# Designing a minibinder against a dinitrogenase cofactor biosynthesis protein

The target is a dinitrogenase iron-molybdenum cofactor biosynthesis protein from Bacillota, or possibly one domain of it.

Target sequence: MRIAVAVDGEIIAAHFGRCEKYLIYDIECSNIISKKVIPNPGHTPGFLPQFLHDMGVNCLIAGGMGIRAQELFSRRGIDVVLGANGPADRAVDNFIKGKLKPGVYENTCSRGEDHDCSHHPGEKKK

The starting binder has 66 residues and three helices.

Starting sequence: SEEEEEAEEEFYSDEDFDRLIAFLELMFEEFPEFFKDPRELARIKAKYKRRLERLKRRRAARRAAQ

A model of the two together, with the target as the first chain:
């Protein structure tokens, strides 16, 4: 399993696309076996989901992400954990222990289909 | 969507484009182990090289039009 964490330094960044770098963790048998650093390529919201998919990333942990970006990650089969904060190593350990769960995260003005301004419910209708 | 990805790629500034090239070169040269199958790595490199060539042509065309 491969997990990416959007970070500023070693702390989870508030937005997945406006971070300094990504930490890439390889997990086997509930153990971190590798931790690598890759720079943020910059202004790449459509490019990054495809590239992380091609690298075999299974999950991204970040503070926040807009709904459109969540859809792009979902299309690539990449789970997201949002609302995370604090040290990246701690978040990854919590994820391994099942204390952090992937999901769909919203900041929409409403929950209704006709009331969403930019909501795309494709994930929920599989 | 593919259309959204292509539109975003066309909107790159020169600085964004340079950072993207450098990022990809770094990833393929320093972290080949992220790509376990050598044939898969070659296919992925070829995919991104084609995208970069298209972006370079568009960037050159924009400069020539100025």
């Amino acid at each position: 399993m491969r997990i990416a964490v959007a970070v500023d330094g070693e702390i989870i960044a508030a937005h997945f696309g406006r971070c300094e770098k990504y930490l890439i963790y390889d997990i086997e048998c509930s153990n971190i076996i590798s931790k690598k650093v890759i720079p943020n390529p910059g202004h790449t919201p459509g490019f990054l989901p495809q590239f992380l998919h091609d690298m075999g990333v299974n999950c991204l942990i970040a503070g926040g992400m807009g709904i459109r970006a969540q859809e792009l990650f979902s299309r690539r089969g990449i789970d997201v954990v949002l609302g995370a904060n604090g040290p990246a190593d701690r978040a990854v350990d919590n994820f391994i222990k099942g204390k952090l769960k992937p999901g769909v995260y919203e900041n929409t003005c409403s929950r209704g289909e006709d009331h969403d301004c930019s909501h795309h419910p494709g994930e929920k209708k599989k | 969507s593919e259309e959204e990805e292509e539109a975003e790629e066309e909107f790159y500034s020169d600085e964004d484009f340079d950072r993207l090239i450098a990022f990809l070169e770094l990833m393929f040269e320093e972290f080949p182990e992220f790509f376990k199958d050598p044939r898969e790595l070659a296919r992925i490199k070829a995919k991104y090289k084609r995208r970069l060539e298209r972006l370079k042509r568009r960037r050159a065309a924009r400069r020539a039009a100025q």

The target's site spans a helical stretch (Gly46 to Met55), a loop (Asn40 to Thr44) and strand residues Arg2, Ile24, Lys36, Ile38 and Pro39.

Every structure and effect on binding here is computed rather than measured. All mutations are in the binder, and each variant is built from and compared with the best design so far.

## Asparagine in place of Leu24 and Glu33, glutamate in place of Tyr48

Problem: How do these mutations in helices 2 and 3 fare together?

Solution: The calculation strongly disfavors them and finds no reliable pose. Leu24 and Tyr48 originally cover the target's Phe47 and Phe51, while Glu33 pairs with its Lys36. Polar replacements probably suit the aromatic patch badly, though no single mutation can be blamed.

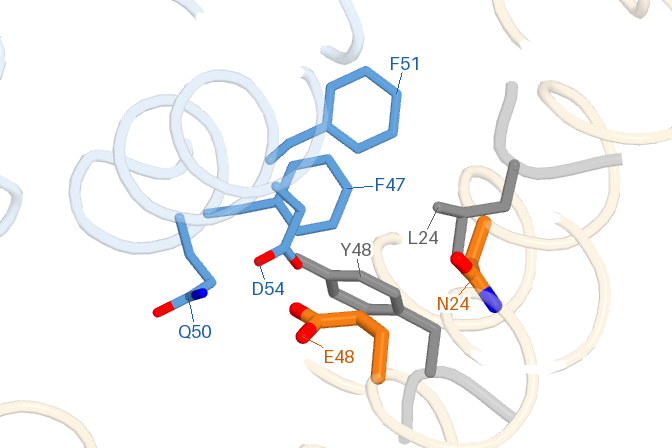
Glutamate at 48 and asparagine at 24 near target Phe47, Phe51 and Asp54, with old side chains gray, new ones orange and target residues blue. Here and below, any dashes link polar atoms that lie close in one sampled model; the text goes by what most predictions agree on, which may be fewer bonds.

## Asparagine in place of Glu5

Problem: What does removing a charge from helix 1 do?

Solution: The variant is a poorer predicted binder, with uncertain placement. Glu5 has no consistent partner on the target, so contacts do not explain the decline.

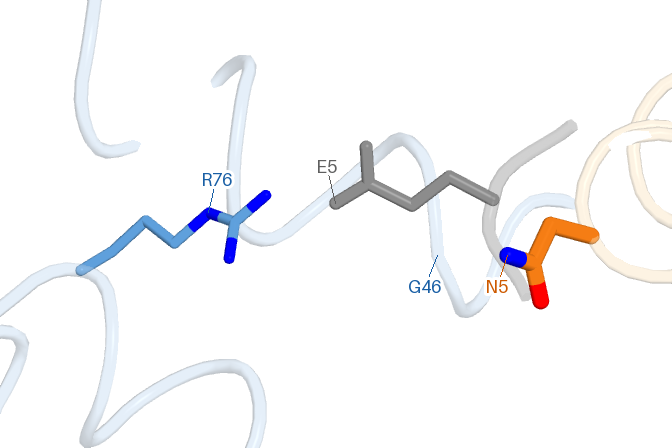
Asparagine at 5, overlaid on the earlier pose, with target Gly46 and Arg76.

## Glutamine in place of Phe23

Problem: What follows when an amide replaces this helix 2 ring?

Solution: Predicted binding falls sharply, and no convincing pose emerges. Phe23 lies against the target's Pro39, Pro41 and Phe51, nonpolar rings that glutamine probably covers poorly.

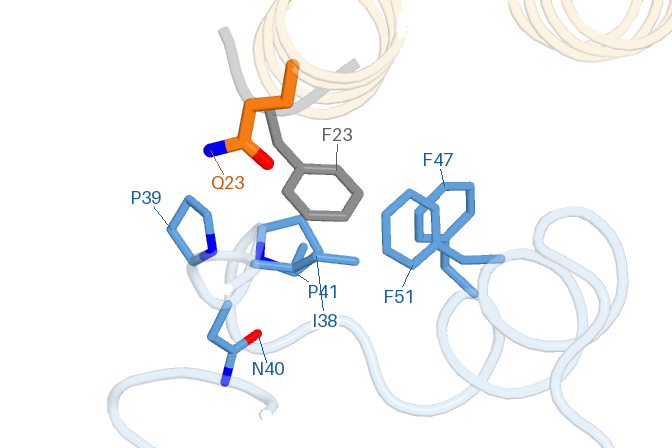
Glutamine at 23 with target Pro39, Pro41, Phe47 and Phe51.

## Leucine in place of Phe11, methionine in place of Phe23, isoleucine in place of Phe34

Problem: How do nonaromatic, hydrophobic replacements fare in helices 1 and 2?

Solution: The calculation disfavors the set and leaves its pose unresolved. Phe11 only grazes the target's His43, but Phe23 covers its prolines and Phe34 rests on its Arg2, Ile24, Lys36 and Met55. Ring shape may matter, though the three effects cannot be separated.

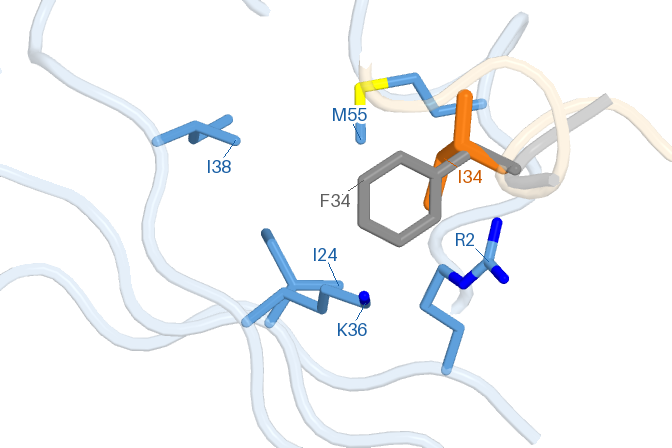
Isoleucine at 34, overlaid on the earlier pose, with target Arg2, Ile24, Lys36 and Met55.

## Glutamine in place of Arg19

Problem: What does a shorter, neutral side chain do here in helix 2?

Solution: This is a better predicted binder and becomes the best design so far. Arg19 only skims the target's loop, whereas glutamine hydrogen-bonds to the Asn40 backbone and lies against Pro41 and Gly42. Binder Tyr12 also gains the target's Thr44, and Phe23 its Phe47. Closer seating on the loop plausibly helps.

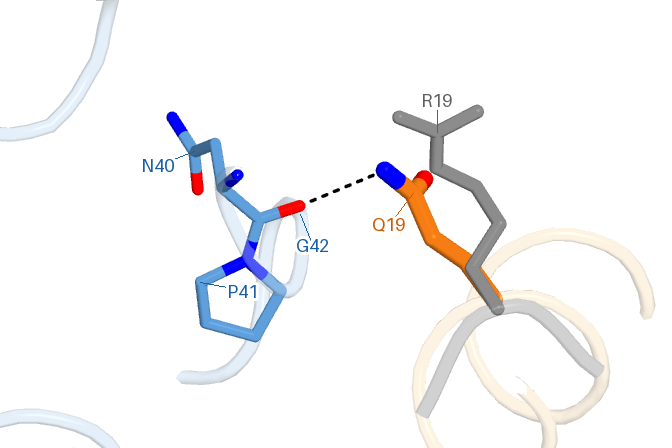
Glutamine at 19 with target Asn40, Pro41 and Gly42.

## Valine in place of Tyr48

Problem: How does a small, branched residue fare here in helix 3?

Solution: It is heavily disfavored by the calculation, with no dependable pose. Tyr48 meets the target's Phe47 and Phe51 and hydrogen-bonds to its Asp54. Valine probably lacks the reach, and it has no hydroxyl.

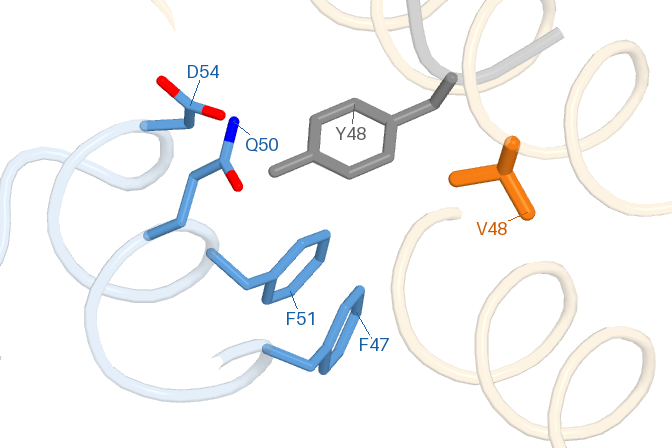
Valine at 48, overlaid on the earlier pose, with target Phe47, Phe51 and Asp54.

## Methionine in place of Gln19, tyrosine in place of Ile44, aspartate in place of Tyr48

Problem: What does this combination in helices 2 and 3 do?

Solution: The result is a much poorer predicted binder. Methionine loses the hydrogen bond to the target's Asn40, tyrosine keeps Ile44's contact with its Asp54, and aspartate holds no lasting contact. New contacts elsewhere, including binder Glu4 with target Arg76, evidently do not compensate. Losing Tyr48 is a likely contributor, given the valine result.

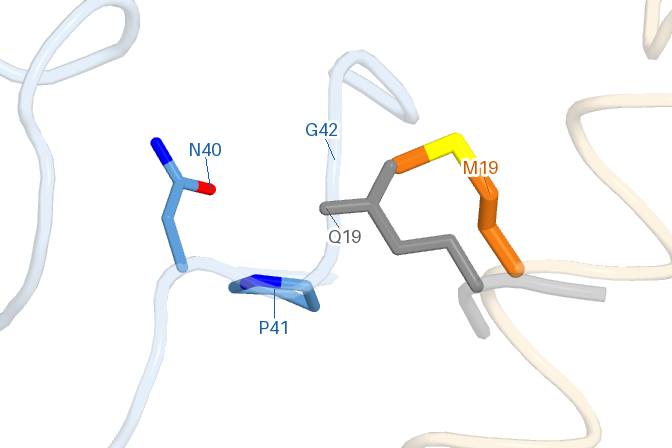
Methionine at 19 with target Asn40, Pro41 and Gly42.

## Leucine in place of Ile44

Problem: What happens when a helix 3 side chain becomes its isomer?

Solution: The calculation disfavors the swap. Both residues touch the target's Asp54, but binder Phe35 leaves target Phe51 while binder Glu33 packs against target Lys36. Different branching may shift the fit, though these contacts offer no clear explanation.

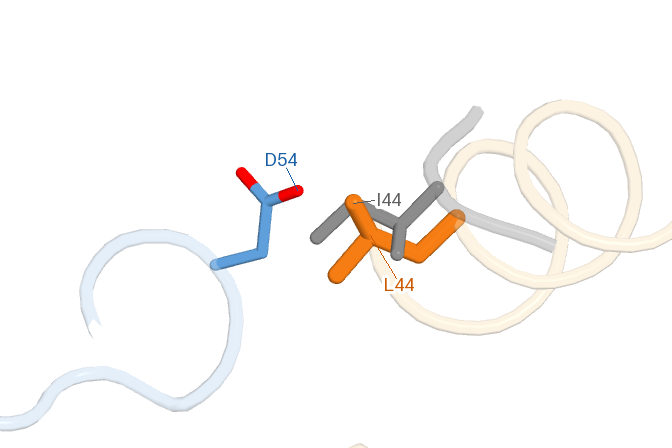
Leucine at 44 with target Asp54.

## Tyrosine in place of Leu20

Problem: What does a ring do at this helix 2 position?

Solution: Predicted binding drops steeply, and the placement becomes unreliable. Leu20 nestles against the target's Thr44 and Phe47, where tyrosine may be too bulky.

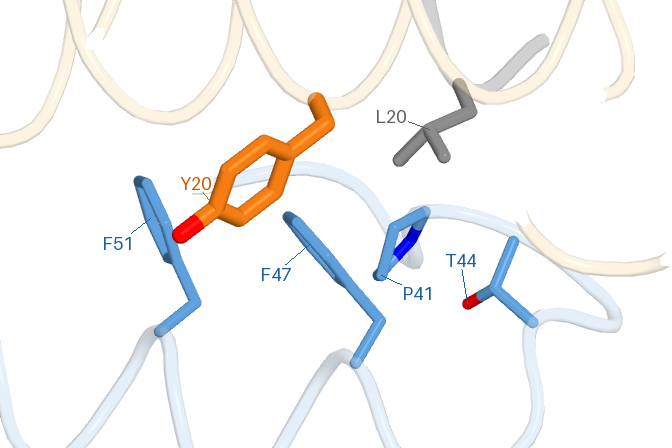
Tyrosine at 20, overlaid on the earlier pose, with target Pro41, Thr44 and Phe47.

## Tyrosine in place of Phe34

Problem: What does an added hydroxyl do at the end of helix 2?

Solution: The calculation strongly favors it, and this becomes the best design so far. Tyrosine keeps the backbone hydrogen bond to the target's Arg2 and the packing on Ile24, Lys36, Ile38 and Met55, and adds a hydrogen bond to the Val37 backbone. Binder Phe31 also replaces Phe35 against target Phe51. Either the new bond or this repacking could contribute.

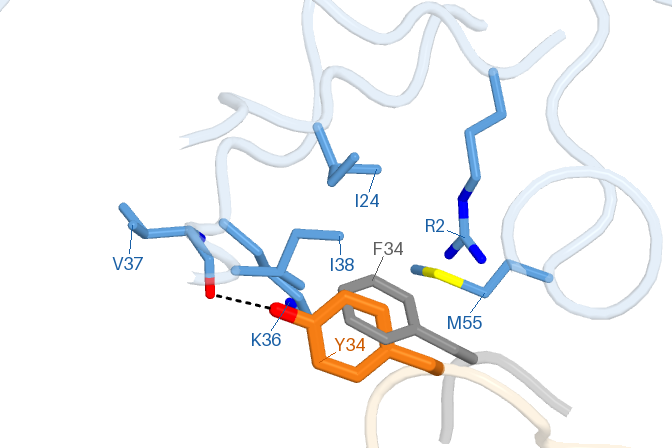
Tyrosine at 34 with target Arg2, Ile24, Lys36, Val37, Ile38 and Met55.

## Arginine in place of Glu40

Problem: How does a charge reversal in helix 3 fare?

Solution: It makes a far poorer predicted binder. Although arginine could pair with the target's Asp54, it only brushes that residue, as glutamate does. Binder Phe31 loses target Phe51, but the size of the drop remains unexplained.

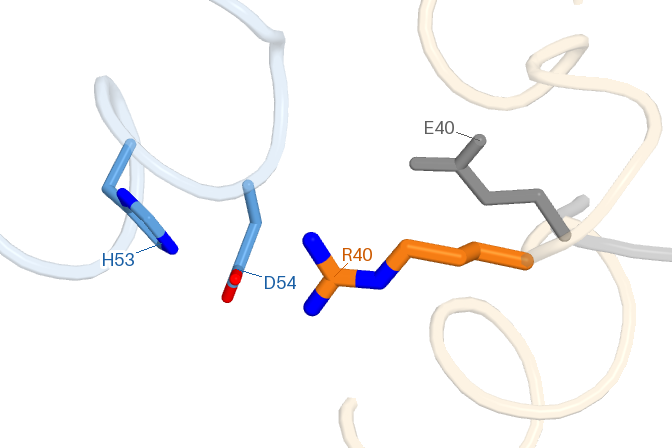
Arginine at 40 with target His53 and Asp54.

## Glycine in place of Met27

Problem: What follows from removing this helix 2 side chain?

Solution: The calculation is essentially indifferent, and Met27 stays. Contacts with the target's Ile38 and Phe51 vanish, and binder Leu26 leaves target Pro39. A new salt bridge from binder Lys36 to target Glu28 may offset these losses.

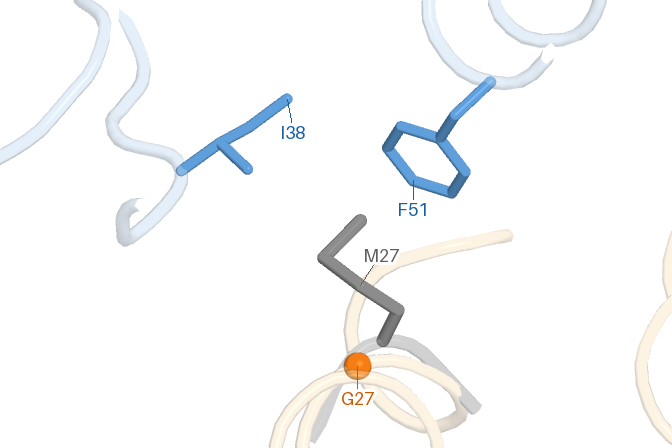
Glycine at 27 with target Ile38 and Phe51.

## Aspartate in place of Glu4, tryptophan in place of Phe23, arginine in place of Lys47

Problem: How do conservative mutations in all three helices combine?

Solution: They are strongly disfavored by the calculation, leaving no trustworthy pose. Glu4 merely grazes the target's Arg75, Lys47 pairs with its Asp54, and Phe23 fits among its Ile38, Pro39, Pro41, Phe47 and Phe51. Tryptophan may overfill that space, but its effect is not isolated.

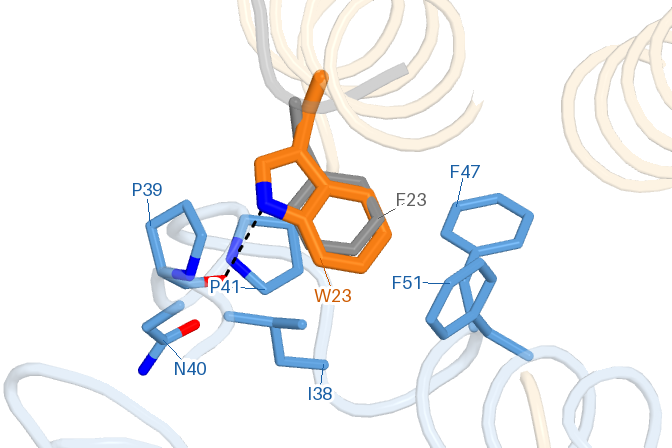
Tryptophan at 23 with target Ile38, Pro39, Pro41, Phe47 and Phe51.

## Glutamine in place of Tyr34

Problem: What does a flexible amide do at the end of helix 2?

Solution: Glutamine gives a poorer predicted binder. Of tyrosine's target partners it keeps only Lys36, losing both hydrogen bonds and the packing on Ile24, Ile38 and Met55. This surface appears to prefer a ring.

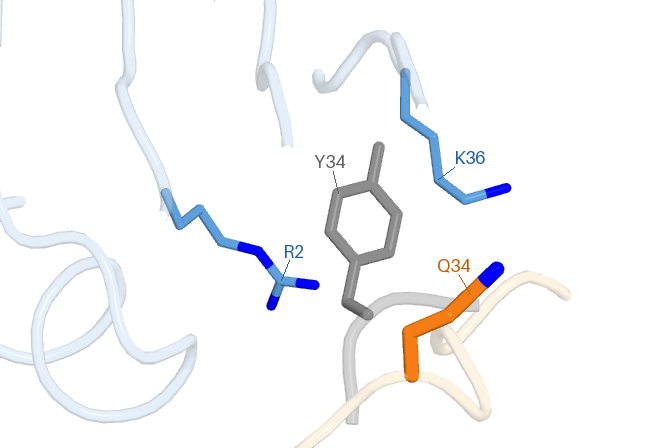
Glutamine at 34 with target Arg2 and Lys36, the old binder overlaid on the new pose.

## Leucine in place of Arg51

Problem: What does trading charge for hydrophobicity do here in helix 3?

Solution: Predicted binding is about the same, and Arg51 is retained. Both residues make only glancing contact with the target's Phe47, suggesting a peripheral position.

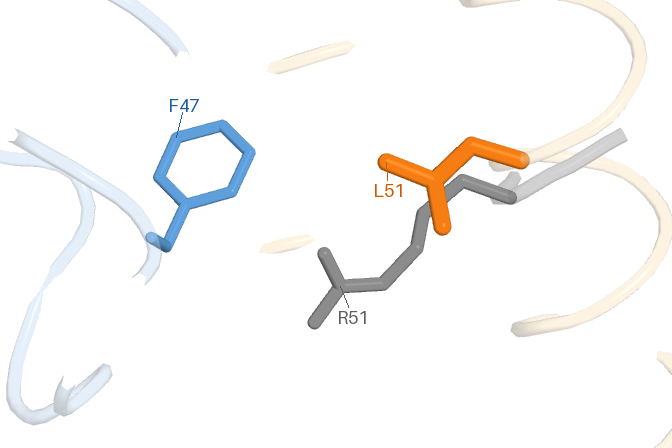
Leucine at 51 with target Phe47.

## Leucine in place of Tyr48

Problem: How does a medium-sized aliphatic residue fare here in helix 3?

Solution: The variant is a much poorer predicted binder, without a settled pose. Like valine, leucine offers no ring for the target's Phe47 and Phe51 and no hydroxyl for its Asp54. Hydrophobicity alone seems insufficient.

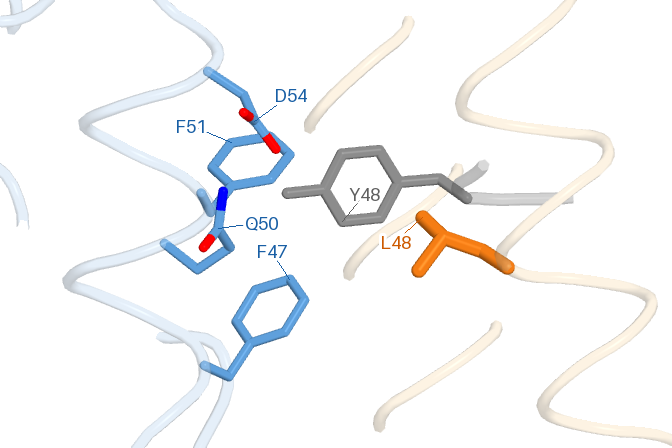
Leucine at 48, overlaid on the earlier pose, with target Phe47, Phe51 and Asp54.

## Arginine in place of Glu8, leucine in place of Met27 and Lys47

Problem: What do these mutations, one per helix, do together?

Solution: The calculation weighs heavily against them. Arg8 settles on the target's Gly46 but approaches its like-charged Arg75. Leu27 keeps target Phe51 but loses Ile38, and Leu47 gives up the salt bridge to target Asp54. Since glycine is tolerated at 27, the charge changes are the likelier, though unproven, causes.

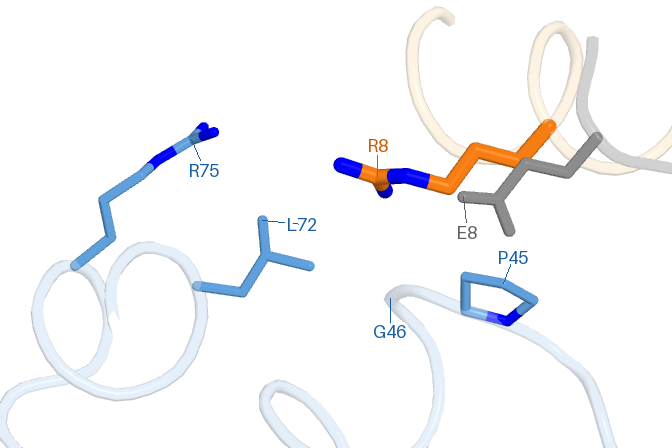
Arginine at 8 with target Gly46 and Arg75.

## Arginine in place of Gln19, phenylalanine in place of Tyr34, isoleucine in place of Phe35

Problem: How do two reversions in helix 2 combine with a mutation in the following loop?

Solution: The calculation favors the set, which becomes the best design so far. Arg19 now makes the same loop contacts as glutamine, including the hydrogen bond to target Asn40. Phe34 loses the bond to target Val37 but keeps the other contacts and packs on Arg2. Ile35 touches target Asp54 and Met55 more lightly than phenylalanine. These contacts do not readily explain the gain.

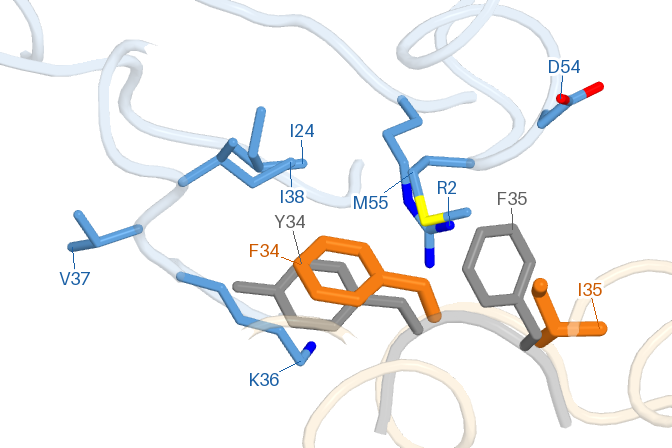
Phenylalanine at 34 and isoleucine at 35 with target Arg2, Ile24, Lys36, Ile38, Asp54 and Met55.

## The final design

That last variant is the best overall, with a confidently modelled interface.

Final sequence: SEEEEEAEEEFYSDEDFDRLIAFLELMFEEFPEFIKDPRELARIKAKYKRRLERLKRRRAARRAAQ

It differs from the start only by isoleucine in place of Phe35, yet is a far better predicted binder. The smaller residue may let its neighbors seat better: binder Phe31 now lies on target Phe51 and Met55.

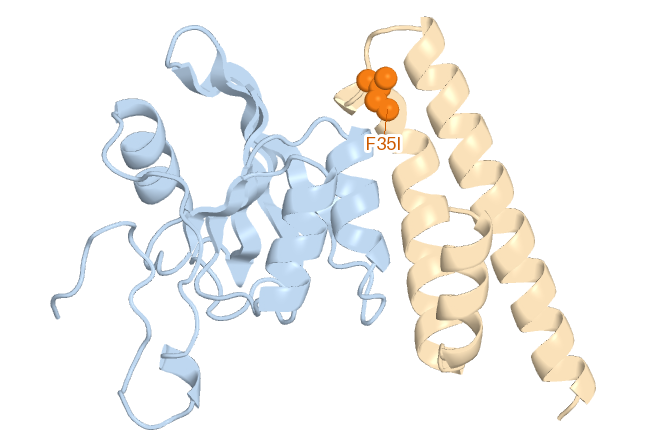
The final complex, with the target pale blue, the binder pale orange and the side chain that differs from the start as orange spheres.

## What this target wants

The predictions favor nonpolar cover for the target's Phe47, Phe51 and loop prolines, chiefly from binder Leu20, Phe23, Leu24 and Tyr48. Tyr48 also hydrogen-bonds to target Asp54, which binder Ile44 and Lys47 flank. They favor phenylalanine or tyrosine at 34 against the target's strands, isoleucine at 35 alongside Phe34, and glutamine or arginine at 19 reaching the target's Asn40 backbone.

Binder positions 27 and 51 tolerate the single mutations tried. The predictions argue against losing Tyr48 or Phe23, and against tyrosine at 20, glutamine at 34, leucine at 44, arginine at 40 and asparagine at 5.